Researcher: The target is an acylphosphatase from the Parcubacteria group, possibly one domain of the full protein. The binder is a nanobody, and numbering runs sequentially along each chain.

Target: MGAAKRLVARVYGEVQGVSFRSFVAKKAWELGLTGFVRNETDGTVYLEAEGEEEKLEDLVAACREGNPYARIRDVRTELGETLKKFEGFTIA

Starting nanobody: QVQLQESGGGVVGPGGSLRLACAFSGRVSFIRSAAWFRQTPGEERDFVAAIDGSGGSTSYGDFVEGRFTITRDNAKNTVNLQMNFLKPEDTADYYCAAQALDDNGRRNNYWGQGTQVTVSS

In silico complex, binder last:
Amino acid sequence: MGAAKRLVARVYGEVQGVSFRSFVAKKAWELGLTGFVRNETDGTVYLEAEGEEEKLEDLVAACREGNPYARIRDVRTELGETLKKFEGFTIA
Amino acid sequence: QVQLQESGGGVVGPGGSLRLACAFSGRVSFIRSAAWFRQTPGEERDFVAAIDGSGGSTSYGDFVEGRFTITRDNAKNTVNLQMNFLKPEDTADYYCAAQALDDNGRRNNYWGQGTQVTVSS
Repeated sequence: MGAAKRLVARVYGEVQGVSFRSFVAKKAWELGLTGFVRNETDGTVYLEAEGEEEKLEDLVAACREGNPYARIRDVRTELGETLKKFEGFTIA
Repeated sequence: QVQLQESGGGVVGPGGSLRLACAFSGRVSFIRSAAWFRQTPGEERDFVAAIDGSGGSTSYGDFVEGRFTITRDNAKNTVNLQMNFLKPEDTADYYCAAQALDDNGRRNNYWGQGTQVTVSS
């Protein structure tokens, strides 16, 4: 079994008020990832996710593609090995 | 191996209430989180609500607007969705999902077959 990793990501663009957090939560659940996603006061969406690195890469790809209503300008990511051990995936 | 069975769907007028239940069977002690999703024809599934671990943390999709409540009953191995103030746009197939650990400690998704909710005037 592969070691779990922790992704930290920030999504830039027209990403608030367009059901983007629900889109992220759906994808994270489908990929078996834990963590959370939230809107930030600067207009970005912030998320942390934990699980297999391949699945985390799939989540990042989904964020870059976006849902039909979002306009994604950039997705900035960091990947690390220090886990917070989230129990599930939530919208904060 | 976890099996999920939804119940409680049906037809209700606008402003009405329904309570959906999702019963878990099989390796229920390995379930780490549960959720409800919904789907209308021609669209992807939408996130409705999720509940973590022993029921301490919940979250809801934006369209819920405080109208739905997810709860977990560990004694009955169920997760329930109380839906109040229903609107025609809430009409959809509602799916229960669970994330559970397999024998190797990996999380897997398990889905029910869905239960139809119809809100009509």

Where is the site?

Modeller: It spans a target helix carrying R21, K26, W29 and E30, and a nearby stretch from E87 to I91. Every structure and binding effect here is a computational prediction, not a measurement.

Researcher: Mutations are always in the binder, and the starting nanobody is our working design. Claim: the D52Q variant and the working design bind about equally. True or false?

Modeller: True, as predicted. In CDR2, D52 rests against target E87, while Q52 lies against target G88 and T90. Binder S54 gains a backbone hydrogen bond to E87. Removing the charge brings no clear benefit, so D52 stays.

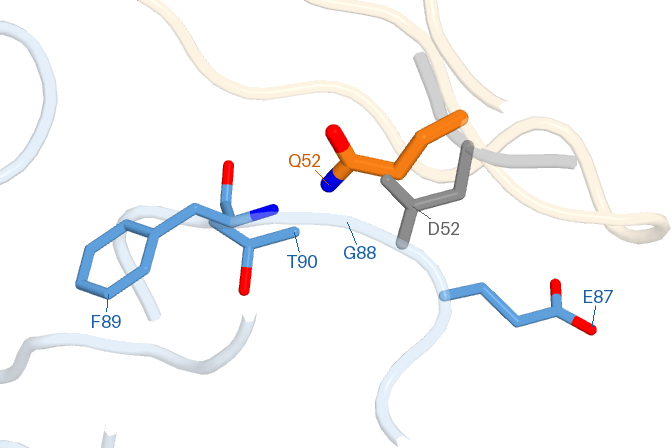
D52Q near target E87, G88 and T90, with the old side chain gray, the new one orange and target residues blue. Throughout, dashed lines are the polar contacts of just the one model drawn; the text counts only contacts that most of the models share.

Researcher: Would S33K with D52Y help or hurt?

Modeller: They are predicted to hurt badly, and the variant cannot be placed reliably. S33 in CDR1 sits against target W29, and D52 against target E87. Both replacements are bulkier and may crowd the interface, but their effects can't be separated.

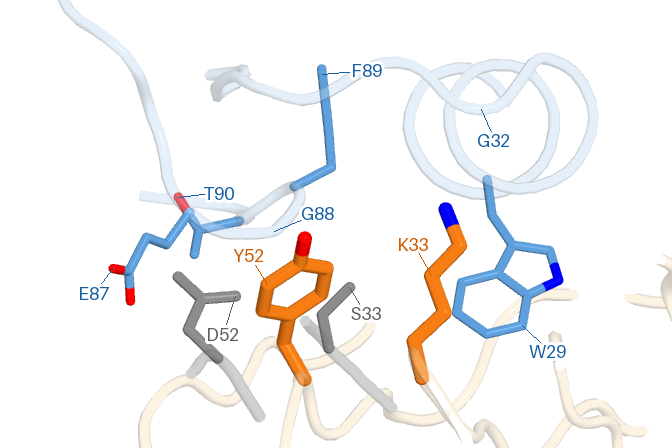
S33K and D52Y near target W29 and E87.

Researcher: What happens if we go with N109D?

Modeller: Predicted binding gets weaker, and the binding position becomes uncertain. N109 in CDR3 hydrogen-bonds to the backbone of target W29 and E30. Aspartate lacks that amide donor and brings a negative charge beside E30, either of which could explain the loss.

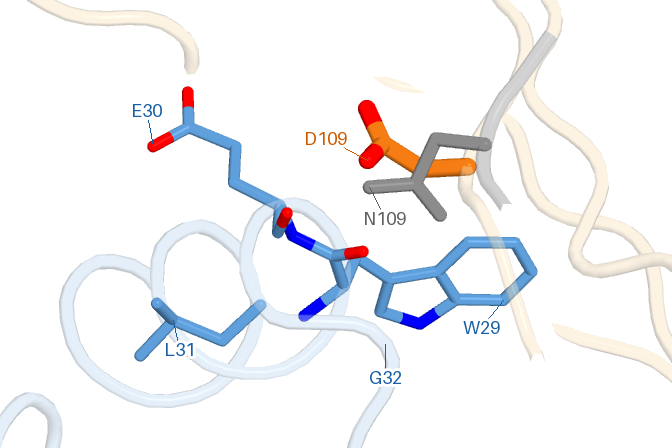
N109D near target W29 and E30.

Researcher: Explain what G53L with N109F does to binding.

Modeller: It greatly enhances predicted binding, and this becomes the working design. G53 in CDR2 only grazed target E87, and L53 makes no lasting contact. F109 trades the backbone hydrogen bonds for packing against target W29 and E30. Binder E43, R45 and F47 gain contacts with target Y69, K26 and S22 respectively, while binder R107 loses its hydrogen bond to target E87. An aromatic ring beside tryptophan is a plausible benefit, but neither mutation is isolated.

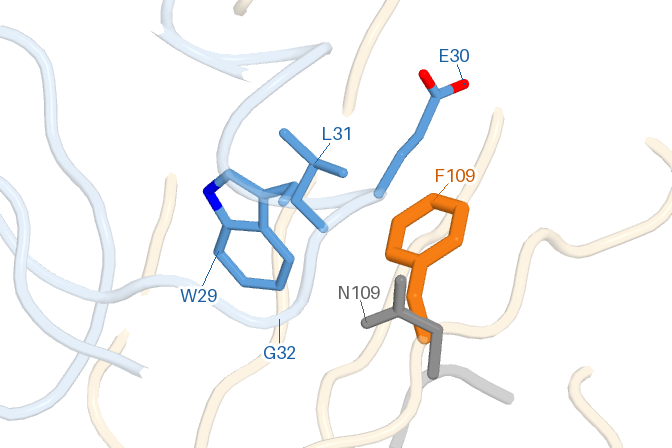
N109F near target W29 and E30.

Researcher: True or false: the variant with D52E and F109M binds less tightly than the working design.

Modeller: True, much less tightly in the prediction. Binder E52 keeps a negative charge next to target E87, as D52 did. M109 touches target W29 but no longer E30, and binder W111 loses target K26. Flexible methionine may cover the helix less well than a ring, though D52E could also contribute.

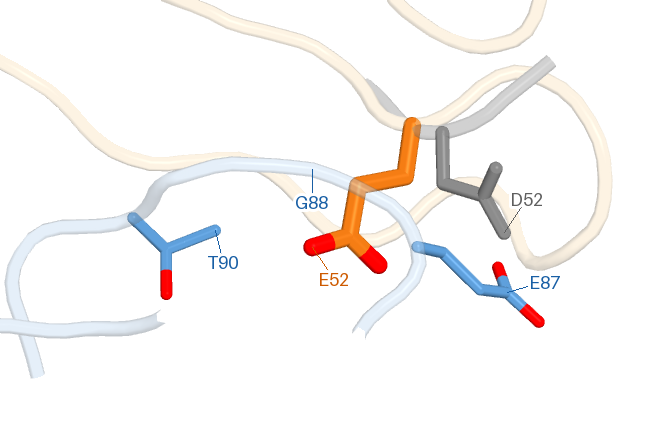
D52E near target E87, G88 and T90.

Researcher: Claim: the variant with R32D and Q99D binds about as well as the working design. True or false?

Modeller: False; predicted binding is far worse, with no dependable arrangement. R32 in CDR1 brushes target E87, which could repel an aspartate. Q99 in CDR3 hydrogen-bonds to the backbone of target W29 and L33, and aspartate may be unable to replace it. Either could be responsible.

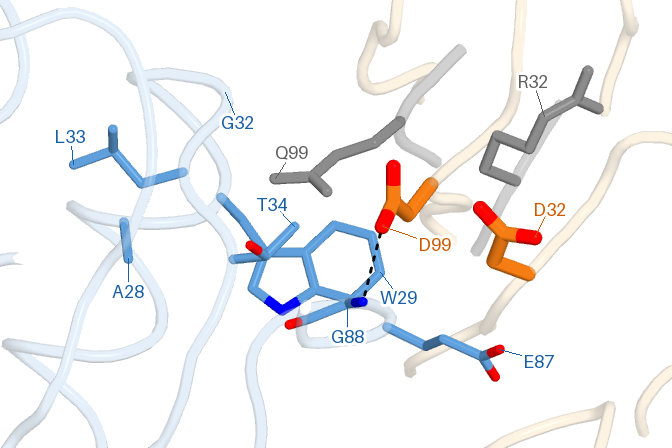
R32D and Q99D near target W29, L33 and E87.

Researcher: Would S59Q with A98W help or hurt?

Modeller: Hurt, severely, by prediction, and no clear complex emerges. S59 in CDR2 touches target T90 and hydrogen-bonds to the backbone of target I91. A98 in CDR3 hardly reaches target W29. The larger residues might disturb that bond or the loop's shape.

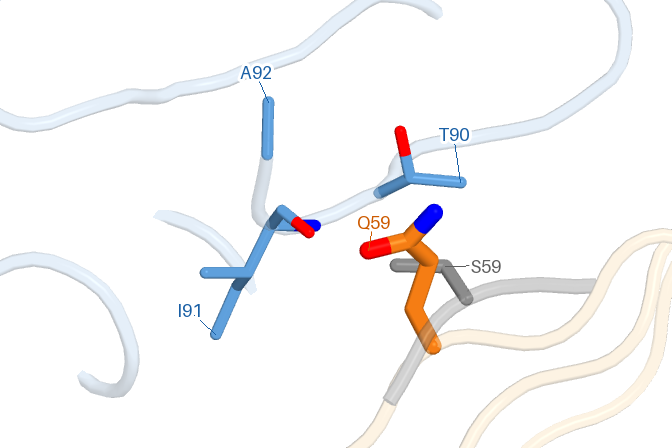
S59Q near target T90 and I91.

Researcher: What happens with S33E?

Modeller: Predicted binding drops sharply, and the nanobody's placement is doubtful. Small, neutral S33 fits against target W29. Both this glutamate and the earlier lysine are long and charged, suggesting there is little tolerance for such side chains beside the ring.

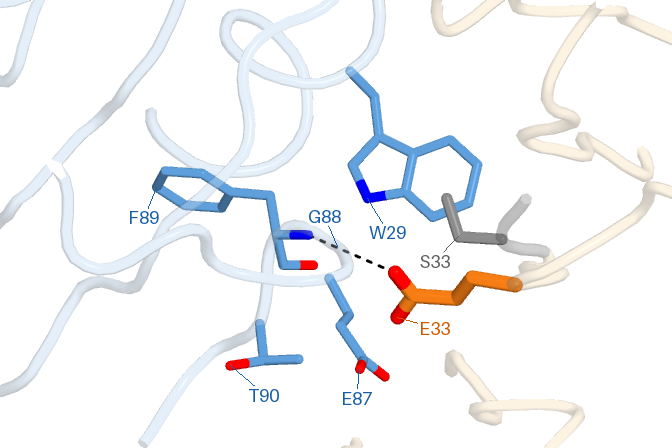
S33E near target W29, E87 and G88.

Researcher: Explain what R107K does.

Modeller: It strongly impairs predicted binding. R107 in CDR3 lies along target G32 and T34; K107 hydrogen-bonds to T34 but leaves G32. Binder S33 and Q99 gain hydrogen bonds to target G88, while S33's packing and Q99's hydrogen bond with target W29 disappear. The charge is unchanged, so arginine's broad, flat end may be what matters.

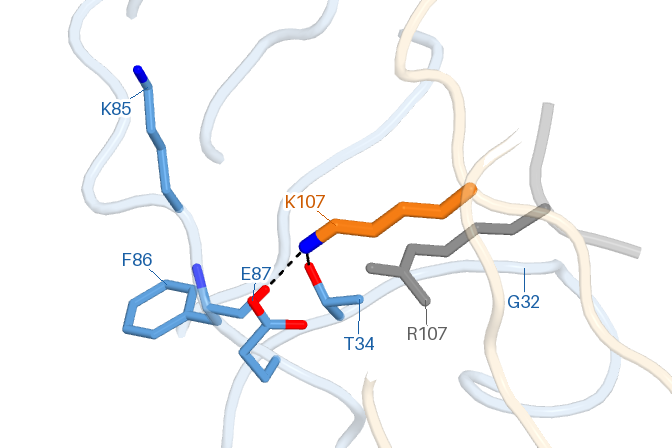
R107K near target G32, T34 and E87.

Researcher: True or false: the S59D variant binds less tightly than the working design.

Modeller: True, with a large predicted loss and no trustworthy placement. Serine's hydroxyl can donate or accept a hydrogen bond at the backbone of target I91. Aspartate normally only accepts, and its charge may be costly so close to that strand.

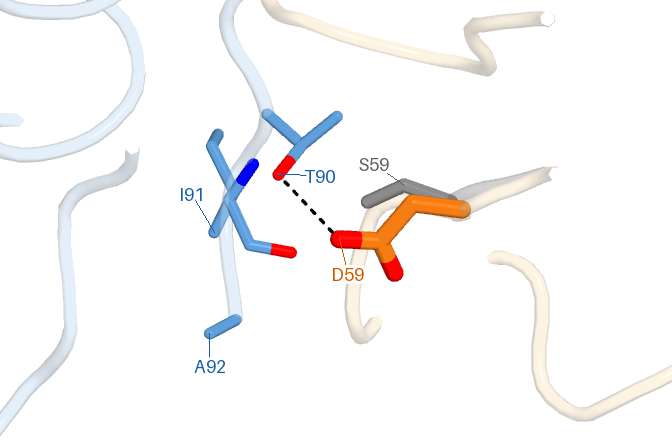
S59D near target T90 and I91.

Researcher: Claim: the variant with A50M and S59Y binds about as well as the working design. True or false?

Modeller: False; it is predicted to bind far worse, and its position is unresolved. A50 in CDR2 lightly touches target W29 and F89, but that needn't mean there is room for methionine. Tyrosine also moves position 59's hydroxyl much farther out, probably away from target I91. Neither effect is isolated.

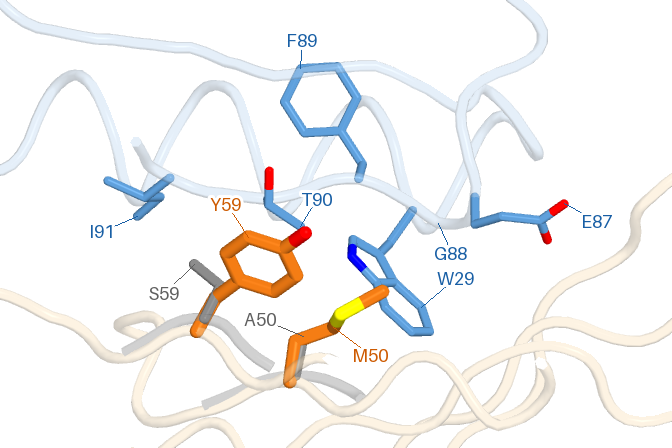
A50M and S59Y near target W29, F89, T90 and I91.

Researcher: Would D52R with A97D help or hurt?

Modeller: The prediction is that they hurt greatly, leaving no reliable complex. Arginine might complement target E87 better than D52 does. However, A97 at the base of CDR3 just reaches target W29, and aspartate could bury a charge there. This pair alone can't settle the cause.

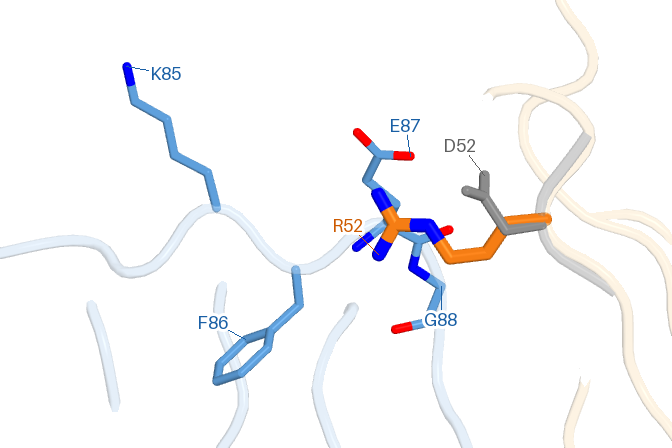
D52R near target E87 and G88, with the variant laid onto the earlier design's pose.

Researcher: What happens with R106K and F109L?

Modeller: Predicted binding gets weaker. In CDR3, K106 keeps R106's salt bridge to target E52, and L109 still contacts target W29 and E30. Yet the hydrogen bonds from binder E43 and F47 to target Y69 and S22 vanish. Leucine may seat the binder less well than phenylalanine, but R106K could share the blame.

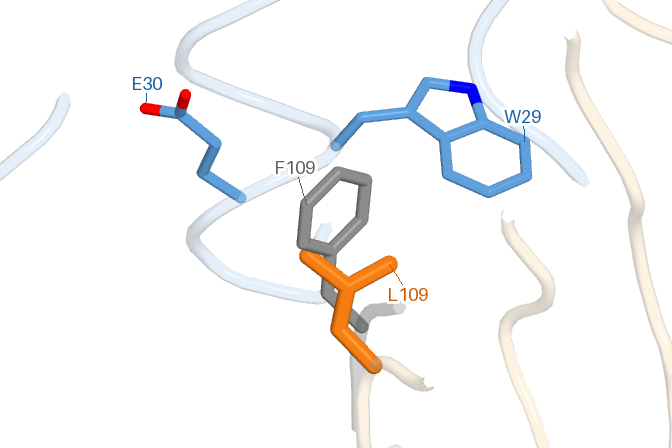
F109L near target W29 and E30.

Researcher: Explain what Q99D does on its own.

Modeller: It severely impairs predicted binding, with no convincing placement, so it is damaging even without R32D. Q99 lies against target W29 and G32 and bonds to the nearby backbone. Shorter, negative aspartate probably suits those backbone carbonyls poorly.

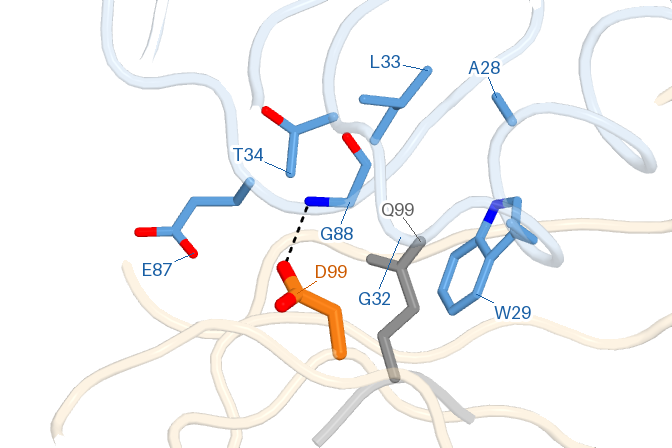
Q99D near target W29, G32 and L33.

Researcher: True or false: the variant with D52R and G55K binds less tightly than the working design.

Modeller: False; predicted binding is roughly equal, so the working design stays. R52 removes the like-charge pairing and hydrogen-bonds to target T90 and the backbone of target E87. G55 in CDR2 skimmed E87, whereas K55 finds no stable partner. Lost packing of binder S33 and Q99 against target W29 and G32 may offset the gains. This also points toward A97D as the earlier problem.

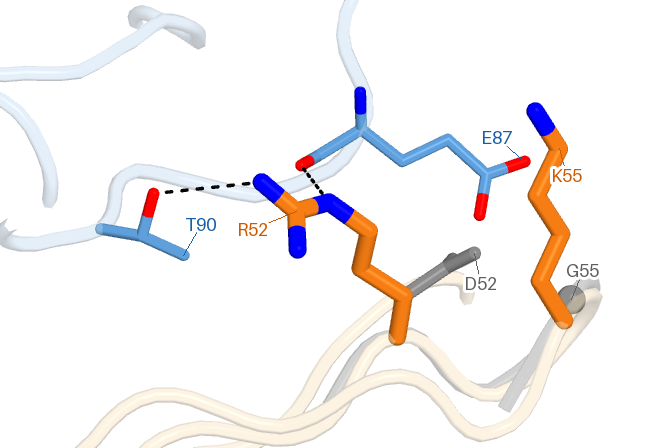
D52R and G55K near target E87 and T90.

Researcher: Claim: the A50P variant and the working design bind about equally. True or false?

Modeller: False; predicted binding is far worse, and the arrangement is uncertain. A50's slight contacts with target W29 and F89 don't explain that. Proline removes a backbone donor and may distort the strand leading into CDR2.

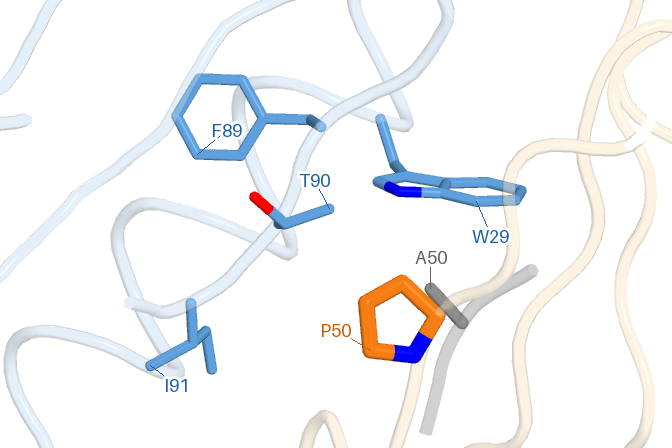
A50P near target W29 and F89.

Researcher: Would Q99H help or hurt?

Modeller: It is predicted to help greatly, and this becomes the working design. H99 keeps the packing against target W29 and G32 and the hydrogen bond to W29's backbone, but loses the bond to target L33. Binder R32 and R107 both gain salt bridges to target E87. Histidine can still donate a hydrogen bond, and its rigid ring may position the loops better.

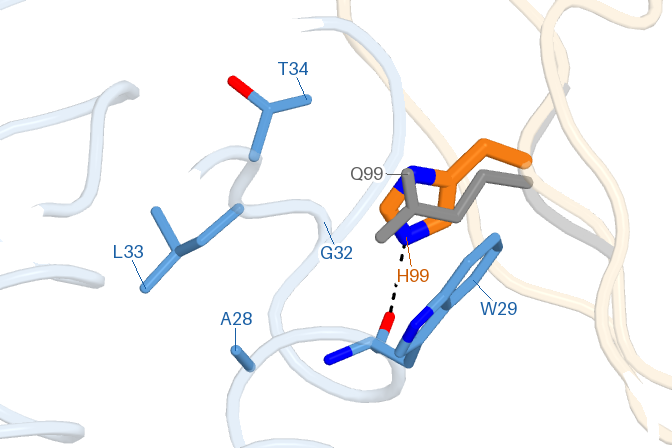
Q99H near target W29, G32 and L33.

Researcher: What happens with D52L?

Modeller: Predicted binding gets much weaker. L52 lies against target E87 and G88 without the like charge, and binder S54 and R107 gain hydrogen bonds to E87. But binder R32 loses its salt bridge to E87, and binder F37 loses target A25. Since glutamine and arginine were tolerated in earlier backgrounds, this position may need polarity more than a particular charge.

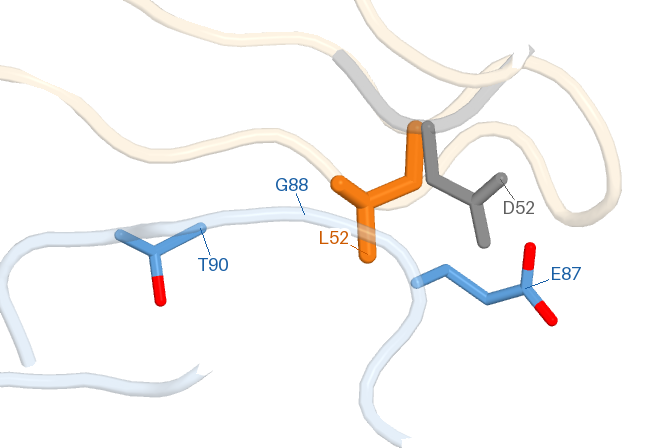
D52L near target E87, G88 and T90.

Researcher: Explain what S33K with F109Y does.

Modeller: It greatly impairs predicted binding, and the variant has no well-defined placement. Both positions adjoin target W29, with F109 also touching target E30. Tyrosine adds only a hydroxyl, whereas lysine again puts a long, charged chain at position 33. I suspect S33K, but F109Y is never tested alone.

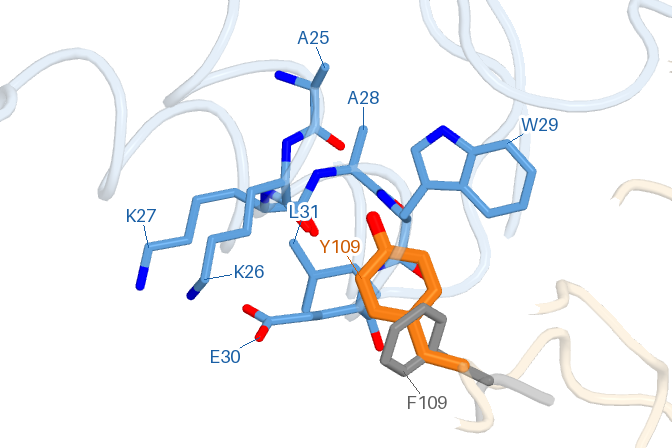
F109Y near target W29 and E30, with the variant laid onto the earlier design's pose.

Researcher: Which design is best overall?

Modeller: The one carrying G53L, Q99H and N109F. It is predicted to bind far better than the start, with a confidently modelled interface.

Final nanobody: QVQLQESGGGVVGPGGSLRLACAFSGRVSFIRSAAWFRQTPGEERDFVAAIDLSGGSTSYGDFVEGRFTITRDNAKNTVNLQMNFLKPEDTADYYCAAHALDDNGRRNFYWGQGTQVTVSS

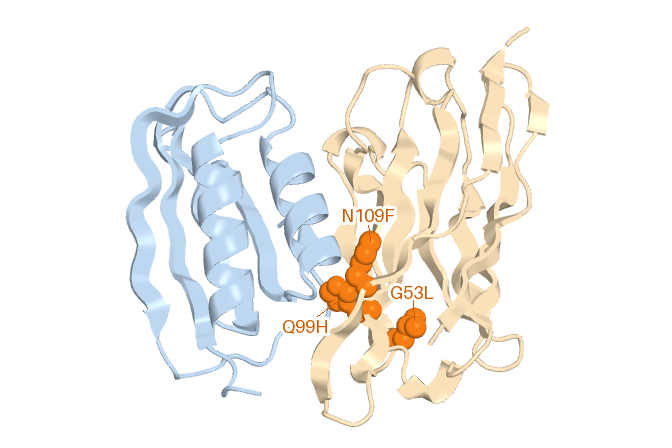
The whole final complex, with the target pale blue, the binder pale orange and side chains that differ from the start as orange spheres.

Researcher: What does this target want from a binder?

Modeller: The predictions favor surrounding target W29 with small residues at binder positions 33 and 35 and rings at F37, H99 and F109, with H99 also hydrogen-bonding to its backbone. Binder F47 and W111 cover more of the helix, and small, neutral S59 bonds to the backbone of target I91.

Around that core, they favor complementary charges: binder R32 and R107 for target E87, binder R106 for target E52, and binder D62 for target R21. Binder position 52 appears best kept polar.

In the binder, they argue against acidic residues at 33, 59, 99 and 109, proline at 50, leucine at 52 and lysine at 107. Extra bulk at 33, 50 or 59 also looks risky, though that evidence comes mostly from paired mutations.